Client: The site on my target, an MmgE/PrpD family protein from a Deltaproteobacteria bacterium, is largely helical and mixes greasy side chains with acidic ones. How does a 78-residue minibinder cover the first kind while giving the second polar partners?

The target sequence is MPDVLHVPPHTEGLTEDQVGDIGLMGLCAFAAGDNVMTGLCARALNPNITTSQRDWARVMLLAALDHLRSSPPPAPTITAKITARGPRSTVPNNAGAVDATVYVDGRHVGDCTLLPRQYDGRLDVWGELDHWADDSLRTALDAGTLSADDVVEAVIAADR

The starting binder is MAEEFLAAFSSEELSEEEAAPAFRRYRRFLRRLRRRLSPPEVFEFLERELREFFREFGFDAEDFEYYLRFFLRALGRY

Backbone model:
């Protein structure tokens, strides 16, 4: 029967979306070295423990996932506005250079310049807002309240 | 069901309030992954990471393709 997939017994009682969500969270935790979260996610899908132990892990994880989806705290919205490009930018020698102002929830937090690189036909950007972030933006990045990757993505999105 | 197991499991090893910030970080990472990689690159990344995860936790290799399919579908929702 072509539609009868091998369905491991340890996934019974979960929807396909729930299996995927738990699995992706477990992979992220595994990559991040979060042993507690990795173990919990792995336990929820583990074929070698009792159904009761699996169900216990699932209750906690699904509640956390429901919290994430149903009533998330408002995530900060990071946006950017391009203020100069190329010769008019802070780095006039680079035709791909982009100056930007960065906002969190509409509040200006600082300014930066990104220097894109071409790599195999795709635009690469610096992975860090090094020497071209102003002091207030750098303070937010250093405090961990703002992710450099999120700022870069916001500038790229604004430059489109 | 063992009362000690339930008490230990519910007694602070992990709670919804502790898990939610981690899940927000992981959701942000997954969104970045999905936006920066082409579909073949995403497939190769998940295949590699899933094999490592299966090896570490003793999952059945016959279930690999089953899980990979669900992970790819879930990633598209982030």
């Amino acid at each position: 029967m072509p539609d009868v997939l091998h369905v491991p017994p340890h996934t019974e009682g979960l929807t396909e979306d729930q299996v995927g969500d738990i699995g992706l969270m477990g992979l992220c935790a595994f990559a991040a070295g979060d042993n507690v979260m990795t173990g919990l996610c792995a336990r929820a899908l583990n074929p070698n423990i009792t159904t009761s132990q699996r169900d216990w892990a699932r209750v906690m994880l699904l509640a956390a996932l429901d919290h994430l989806r149903s009533s998330p705290p408002p995530a900060p919205t990071i946006t950017a506005k391009i203020t100069a490009r190329g010769p008019r930018s802070t780095v006039p020698n680079n035709a791909g250079a982009v100056d930007a102002t960065v906002y969190v929830d509409g509040r200006h937090v600082g300014d930066c310049t990104l220097l894109p690189r071409q790599y195999d036909g795709r635009l690469d950007v610096w992975g860090e807002l090094d020497h071209w972030a102003d002091d207030s933006l750098r303070t937010a990045l250093d405090a961990g309240t703002l992710s450099a990757d999120d700022v870069v993505e916001a500038v790229i999105a604004a430059d489109r | 069901m063992a009362e000690e197991f339930l008490a230990a499991f519910s007694s602070e090893e992990l709670s919804e309030e502790e898990a939610a910030p981690a899940f927000r970080r992981y959701r942000r990472f997954l969104r970045r992954l999905r936006r920066r990689l082409s579909p073949p690159e995403v497939f190769e990344f998940l295949e590699r990471e899933l094999r490592e995860f299966f090896r570490e936790f003793g999952f059945d290799a016959e279930d690999f393709e089953y899980y990979l399919r669900f992970f790819l579908r879930a990633l598209g929702r982030y």

Consultant: We can take it in steps, comparing each with the best design so far, the template. Every structure and effect here is computed, and none is confirmed by experiment.

Client: What does Y67F do in the binder's fourth helix?

Consultant: Predicted affinity decreases sharply, and the model cannot place the binder reliably. Y67 lies against the target's T11 and V19 and hydrogen-bonds to its H10. Phenylalanine lacks only the hydroxyl, so that polar group probably matters. The template stays.

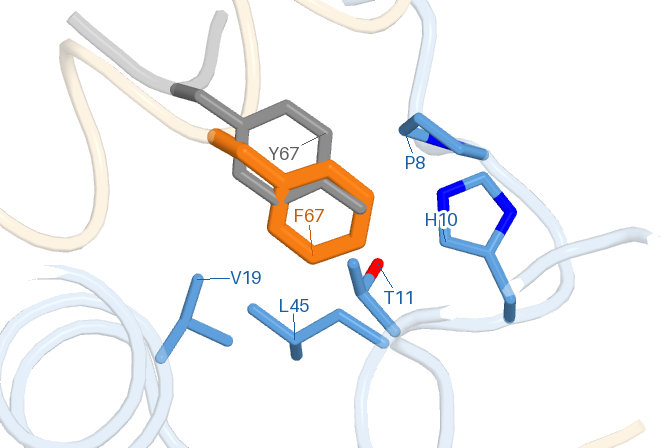
Y67F is laid onto the earlier pose near the target's H10, T11 and V19, with the old side chain gray, the new one orange and target residues blue. The close-ups each come from a single predicted structure, whose polar contacts are dashed; the text goes by what most predictions agree on, which may be fewer bonds.

Client: And F53V, in the third helix?

Consultant: It brings a large decrease in predicted affinity, with no trustworthy pose, so we keep F53. The ring rests on the target's L27, F30 and A42, a nonpolar patch that valine is probably too short to cover.

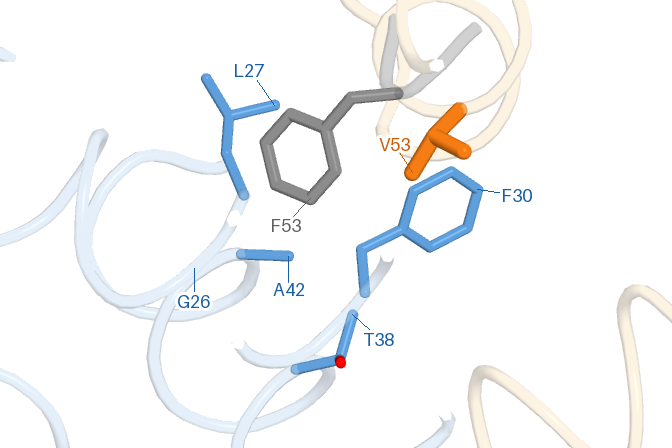
F53V is laid onto the earlier pose beside the target's L27, F30 and A42.

Client: Suppose L14T, Y26L, E41A and Y78M go in together.

Consultant: Predicted affinity decreases steeply, the pose becomes uncertain, and all are dropped. The binder's L14 and E41 have little or no contact, whereas its tyrosines combine packing with hydrogen bonds: Y26 to the target's D34, Y78 to its D21. Their loss is a plausible cause, but no substitution is isolated.

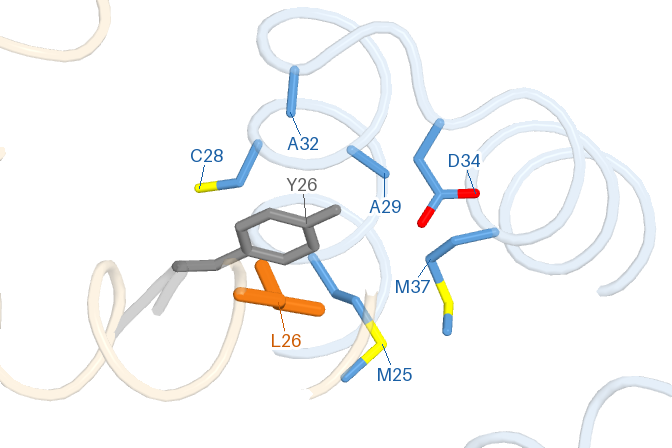
Y26L is shown with the target's M25, C28, A29 and D34.

Client: What about A19V, in the second helix?

Consultant: Predicted affinity increases. Alanine only grazes the target's M37 and A64, while valine settles against both, apparently filling spare nonpolar space. V19 joins the template.

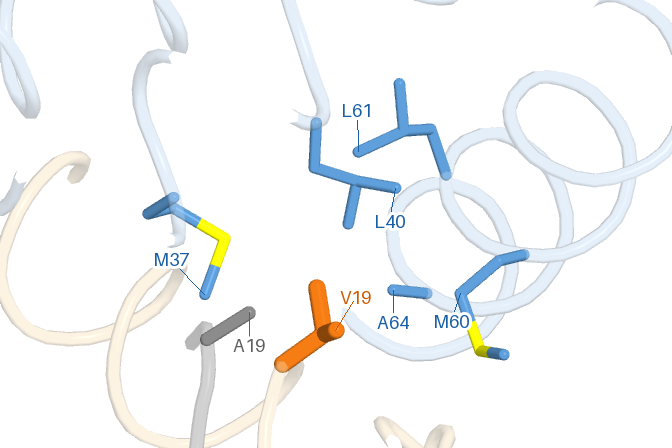
A19V appears among the target's M37, L40, M60 and A64.

Client: How do F59L and F71M fare together?

Consultant: The pair increases predicted affinity, and both are carried forward. In the binder's loop after the third helix, L59 gives up the ring's contacts with the target's P9, L45 and P47. In the fourth helix, F71 lies on the target's G20 and G23, whereas M71 reaches G23, L24 and L27. A flexible chain may suit that surface, though the credit cannot be divided.

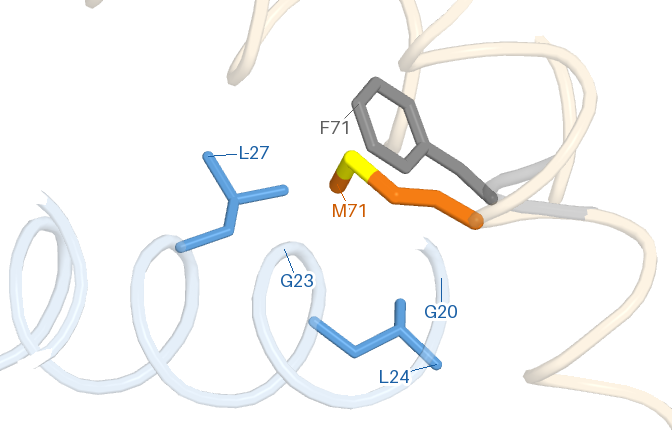
F71M is shown by the target's G20, G23, L24 and L27, with the old binder laid onto the new pose.

Client: Then L6E, Y26Q, Y67F and F70L?

Consultant: Predicted affinity decreases greatly, leaving no dependable pose, and the template stands. The binder's L6 touches the target's A42 and N46, and its F70 the target's L5 and E16. Both tyrosines lose their hydrogen-bonding hydroxyls. Since Y67F is so costly alone, this says little about the others.

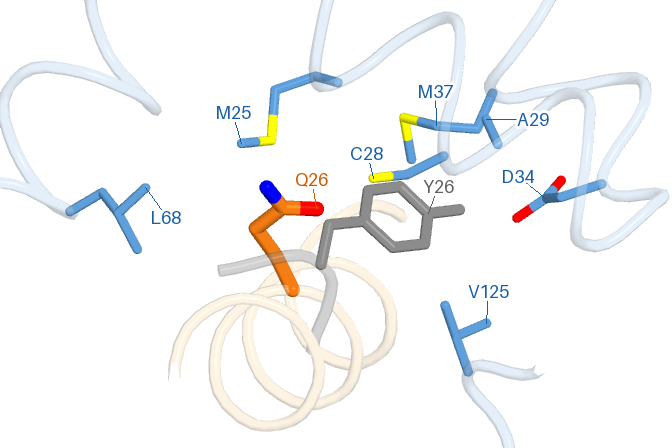
Y26Q is laid onto the earlier pose near the target's M25, C28, D34 and M37.

Client: What happens with A22R, R34K, D60P and D63L?

Consultant: We get an increase in predicted affinity, and this set becomes the template. In the second helix, R22 extends across the target's M37 to form a salt bridge with its D34, which loses its hydrogen bond to the binder's Y26. K34, like the arginine it replaces, has no lasting contact. The loop's P60 gains contact with the target's P47. Nearby, L63 trades aspartate's contacts with the target's H6 and P8 for packing on H10 and P47. Charge pairing and nonpolar cover may both help, but neither is tested alone.

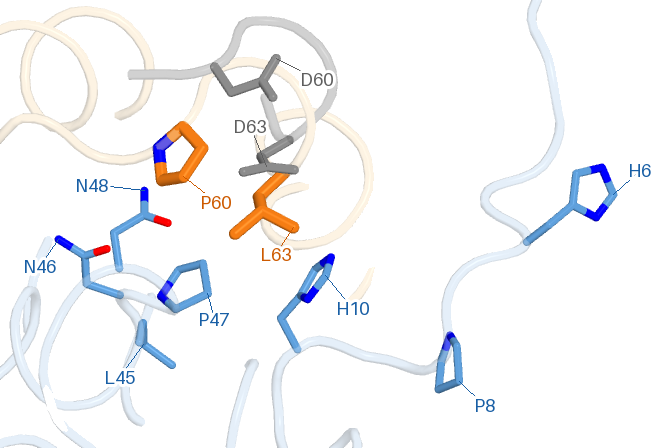
D63L and D60P are shown near the target's H6, P8, H10 and P47.

Client: What comes of E16I, early in the second helix?

Consultant: Predicted affinity is about the same, so E16 stays. Its hydrogen bond to the target's H67 gives way to isoleucine packing against A63, A64 and H67, seemingly an even trade.

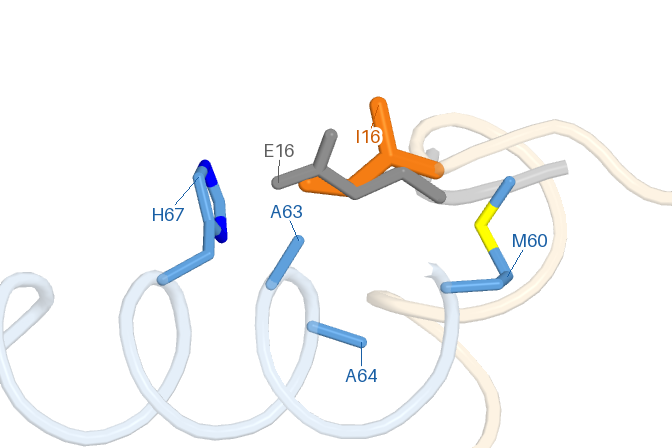
E16I is shown beside the target's A63, A64 and H67.

Client: And E12L, S15R, F29I and E52R as a group?

Consultant: Predicted affinity decreases, and none is kept. The binder's L12 picks up the target's V36, while position 15 still only brushes its M60 and position 52 still meets its F30. In the second helix, I29 loses the ring's hold on the target's C28 and W126. That may be the cost, though the other substitutions could contribute.

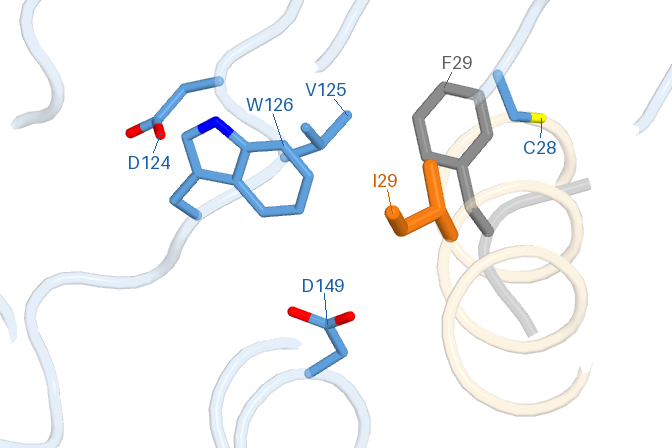
F29I appears with the target's C28, V125 and W126.

Client: What does Y26N do alone?

Consultant: It decreases predicted affinity heavily, so tyrosine remains. The ring, midway along the second helix, covers the target's M25, C28, A29 and M37. Asparagine hydrogen-bonds to the M25 backbone but no longer reaches A29 or M37. The template already lacks the bond from this tyrosine to the target's D34, so broad packing is probably what counts.

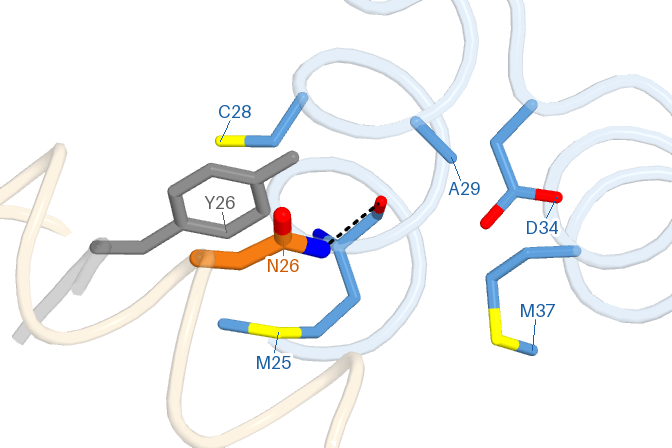
Y26N is shown against the target's M25, C28, A29 and M37.

Client: How about E12D, in the first helix?

Consultant: Predicted affinity hardly moves, and the template is unchanged. Glutamate skims the target's R43, while the shorter aspartate touches its V36. Neither contact appears to contribute much.

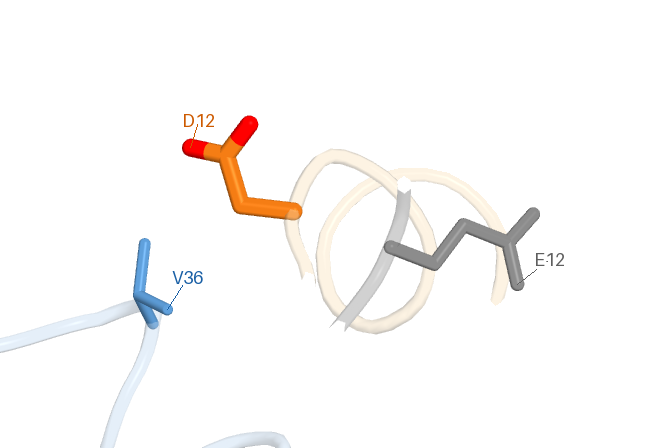
E12D is shown next to the target's V36.

Client: And F57L, in the third helix?

Consultant: A decrease in predicted affinity follows, so we retain F57. Its ring spans the target's F30, N35, T38, G39 and A42, and leucine keeps only A42. Glycine and alanine leave a shallow surface that a broad ring probably covers better.

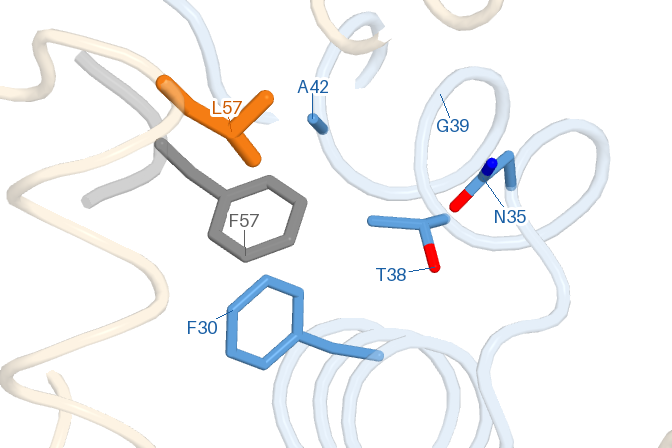
F57L is shown with the target's F30, N35, T38, G39 and A42.

Client: What if M71F restores the original residue?

Consultant: Predicted affinity stays level, and M71 is kept. The pose shifts, with the ring on the target's V19, G20 and G23 and no longer on its L24 and L27. Either hydrophobic residue seems acceptable, which cautions against crediting methionine alone for the earlier gain.

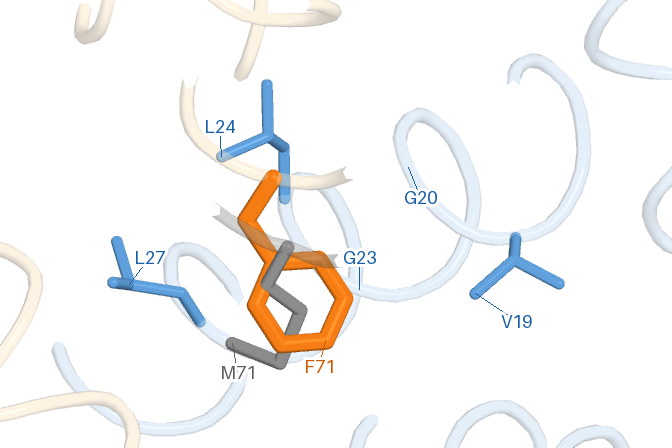
M71F appears along the target's V19, G20, G23, L24 and L27.

Client: What about R32H, late in the second helix?

Consultant: There is no real change in predicted affinity, and R32 stays. Arginine hydrogen-bonds to the target's V125 backbone and leans on its E153, while histidine merely grazes its W126. The contacts do not explain why that loss costs so little.

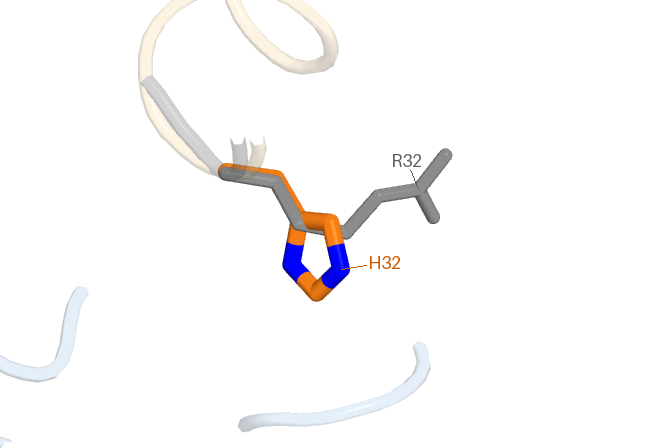
R32H is shown with the old binder laid onto the new pose and no target residue near enough to draw.

Client: And F23L, in the same helix?

Consultant: Predicted affinity holds steady, and the template keeps F23. Leucine retains the target's M25, A64 and L65 while losing M37 and L61. A smaller hydrophobic side chain appears sufficient here.

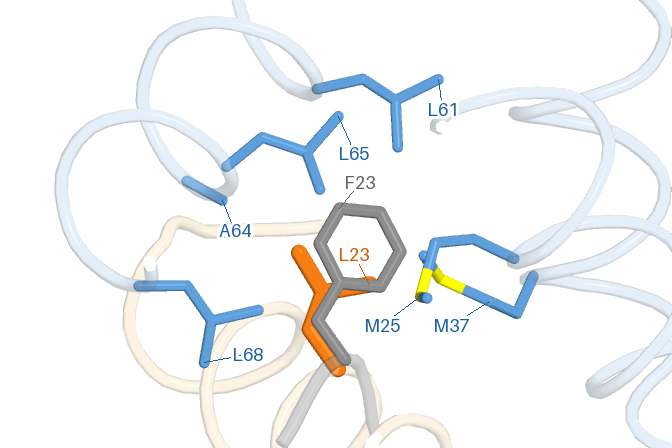
F23L sits among the target's M25, M37, L61, A64 and L65.

Client: Suppose we combine R28V, F57H, L59F and Y78D.

Consultant: Predicted affinity decreases drastically, no convincing pose emerges, and the set is discarded. In the template, R28 touches the target's S147, and L59 now meets its A42, L45 and N46. H57 would bring polarity to the shallow patch, and D78 would put an acid beside the target's D21. Either could hurt, but their effects are not separable.

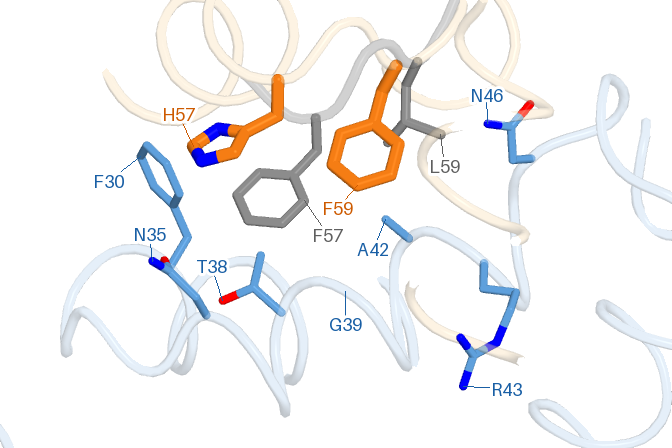
F57H and L59F are laid onto the earlier pose near the target's F30, T38, A42 and N46.

Client: How do S11A and Y78V fare?

Consultant: Together they cause a large decrease in predicted affinity, and neither is adopted. Position 11, in the first helix, has no stable contact either way. The binder's terminal Y78 hydrogen-bonds to the target's D21 and R69 and lies over its L24 and M25, whereas valine scarcely reaches L24. That makes Y78V the likelier cause, though it is not isolated.

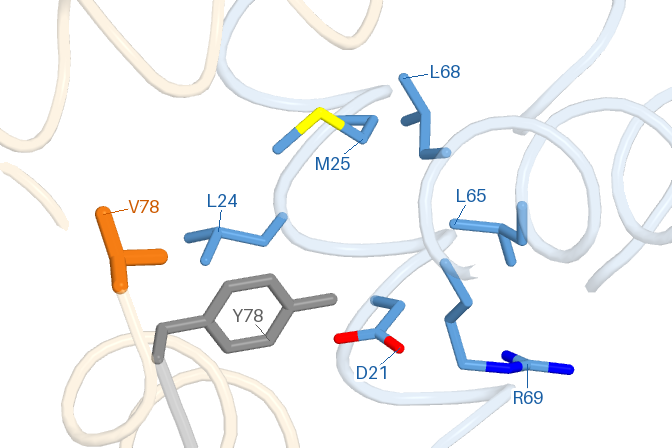
Y78V is shown with the target's D21, L24, M25 and R69.

Client: And R77L, in the fourth helix?

Consultant: Predicted affinity decreases sharply, so R77 stays. Arginine forms salt bridges with the target's D17 and D21 and hydrogen-bonds to the D17 backbone, while leucine makes no lasting contact. Pairing with those acids apparently outweighs any repulsion from the target's nearby R69.

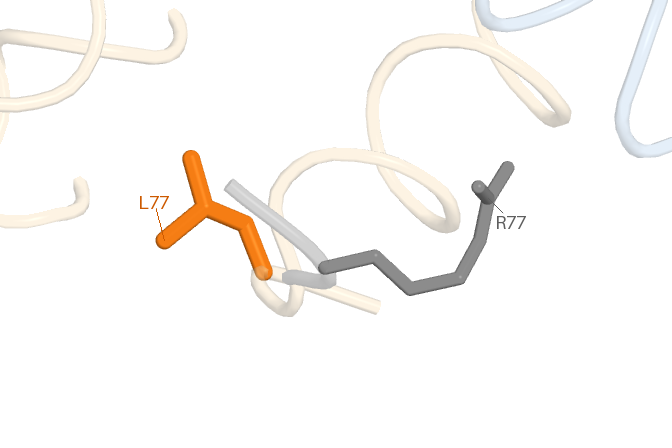
R77L is shown with the old binder laid onto the new pose and no target residue within drawing range.

Client: Which design comes out best overall?

Consultant: The template carrying A19V, A22R, R34K, F59L, D60P, D63L and F71M. Its predicted affinity is far above the starting binder's, and its interface is modelled with confidence.

Its sequence is MAEEFLAAFSSEELSEEEVAPRFRRYRRFLRRLKRRLSPPEVFEFLERELREFFREFGLPAELFEYYLRFMLRALGRY

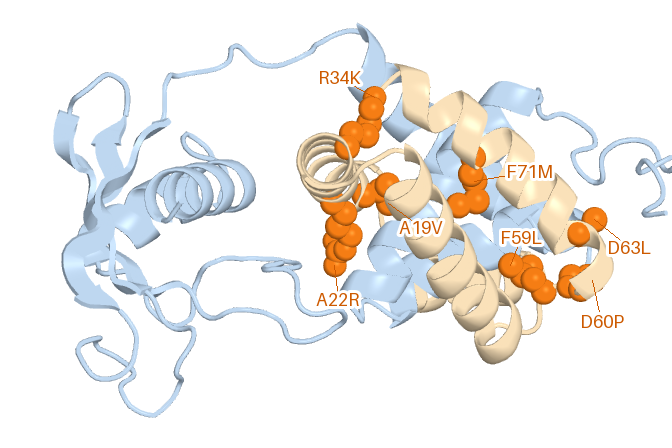
The final complex shows the target in pale blue and the binder in pale orange, with side chains that differ from the start as orange spheres.

Client: So what does this target want from a binder?

Consultant: The predictions favor broad rings on its nonpolar surface: the binder's Y26 over the target's M25, C28 and M37, and the binder's F53 and F57 around the target's F30 and A42. Valine at binder position 19 fills space that alanine leaves.

Polar partners matter at particular places. The predictions favor tyrosine at binder position 67, with its hydroxyl, and arginine at 77 against the target's D17 and D21. The binder's Y78 probably belongs with them, and its R22, P60 and L63 are supported as part of a group.

There is more freedom at binder positions 12, 16 and 32, and at 23 and 71 among the hydrophobic residues tried. What the predictions warn against is shrinking the rings at 26, 53 and 57, removing the hydroxyl at 67, or leaving the target's D17 and D21 without their positive partner.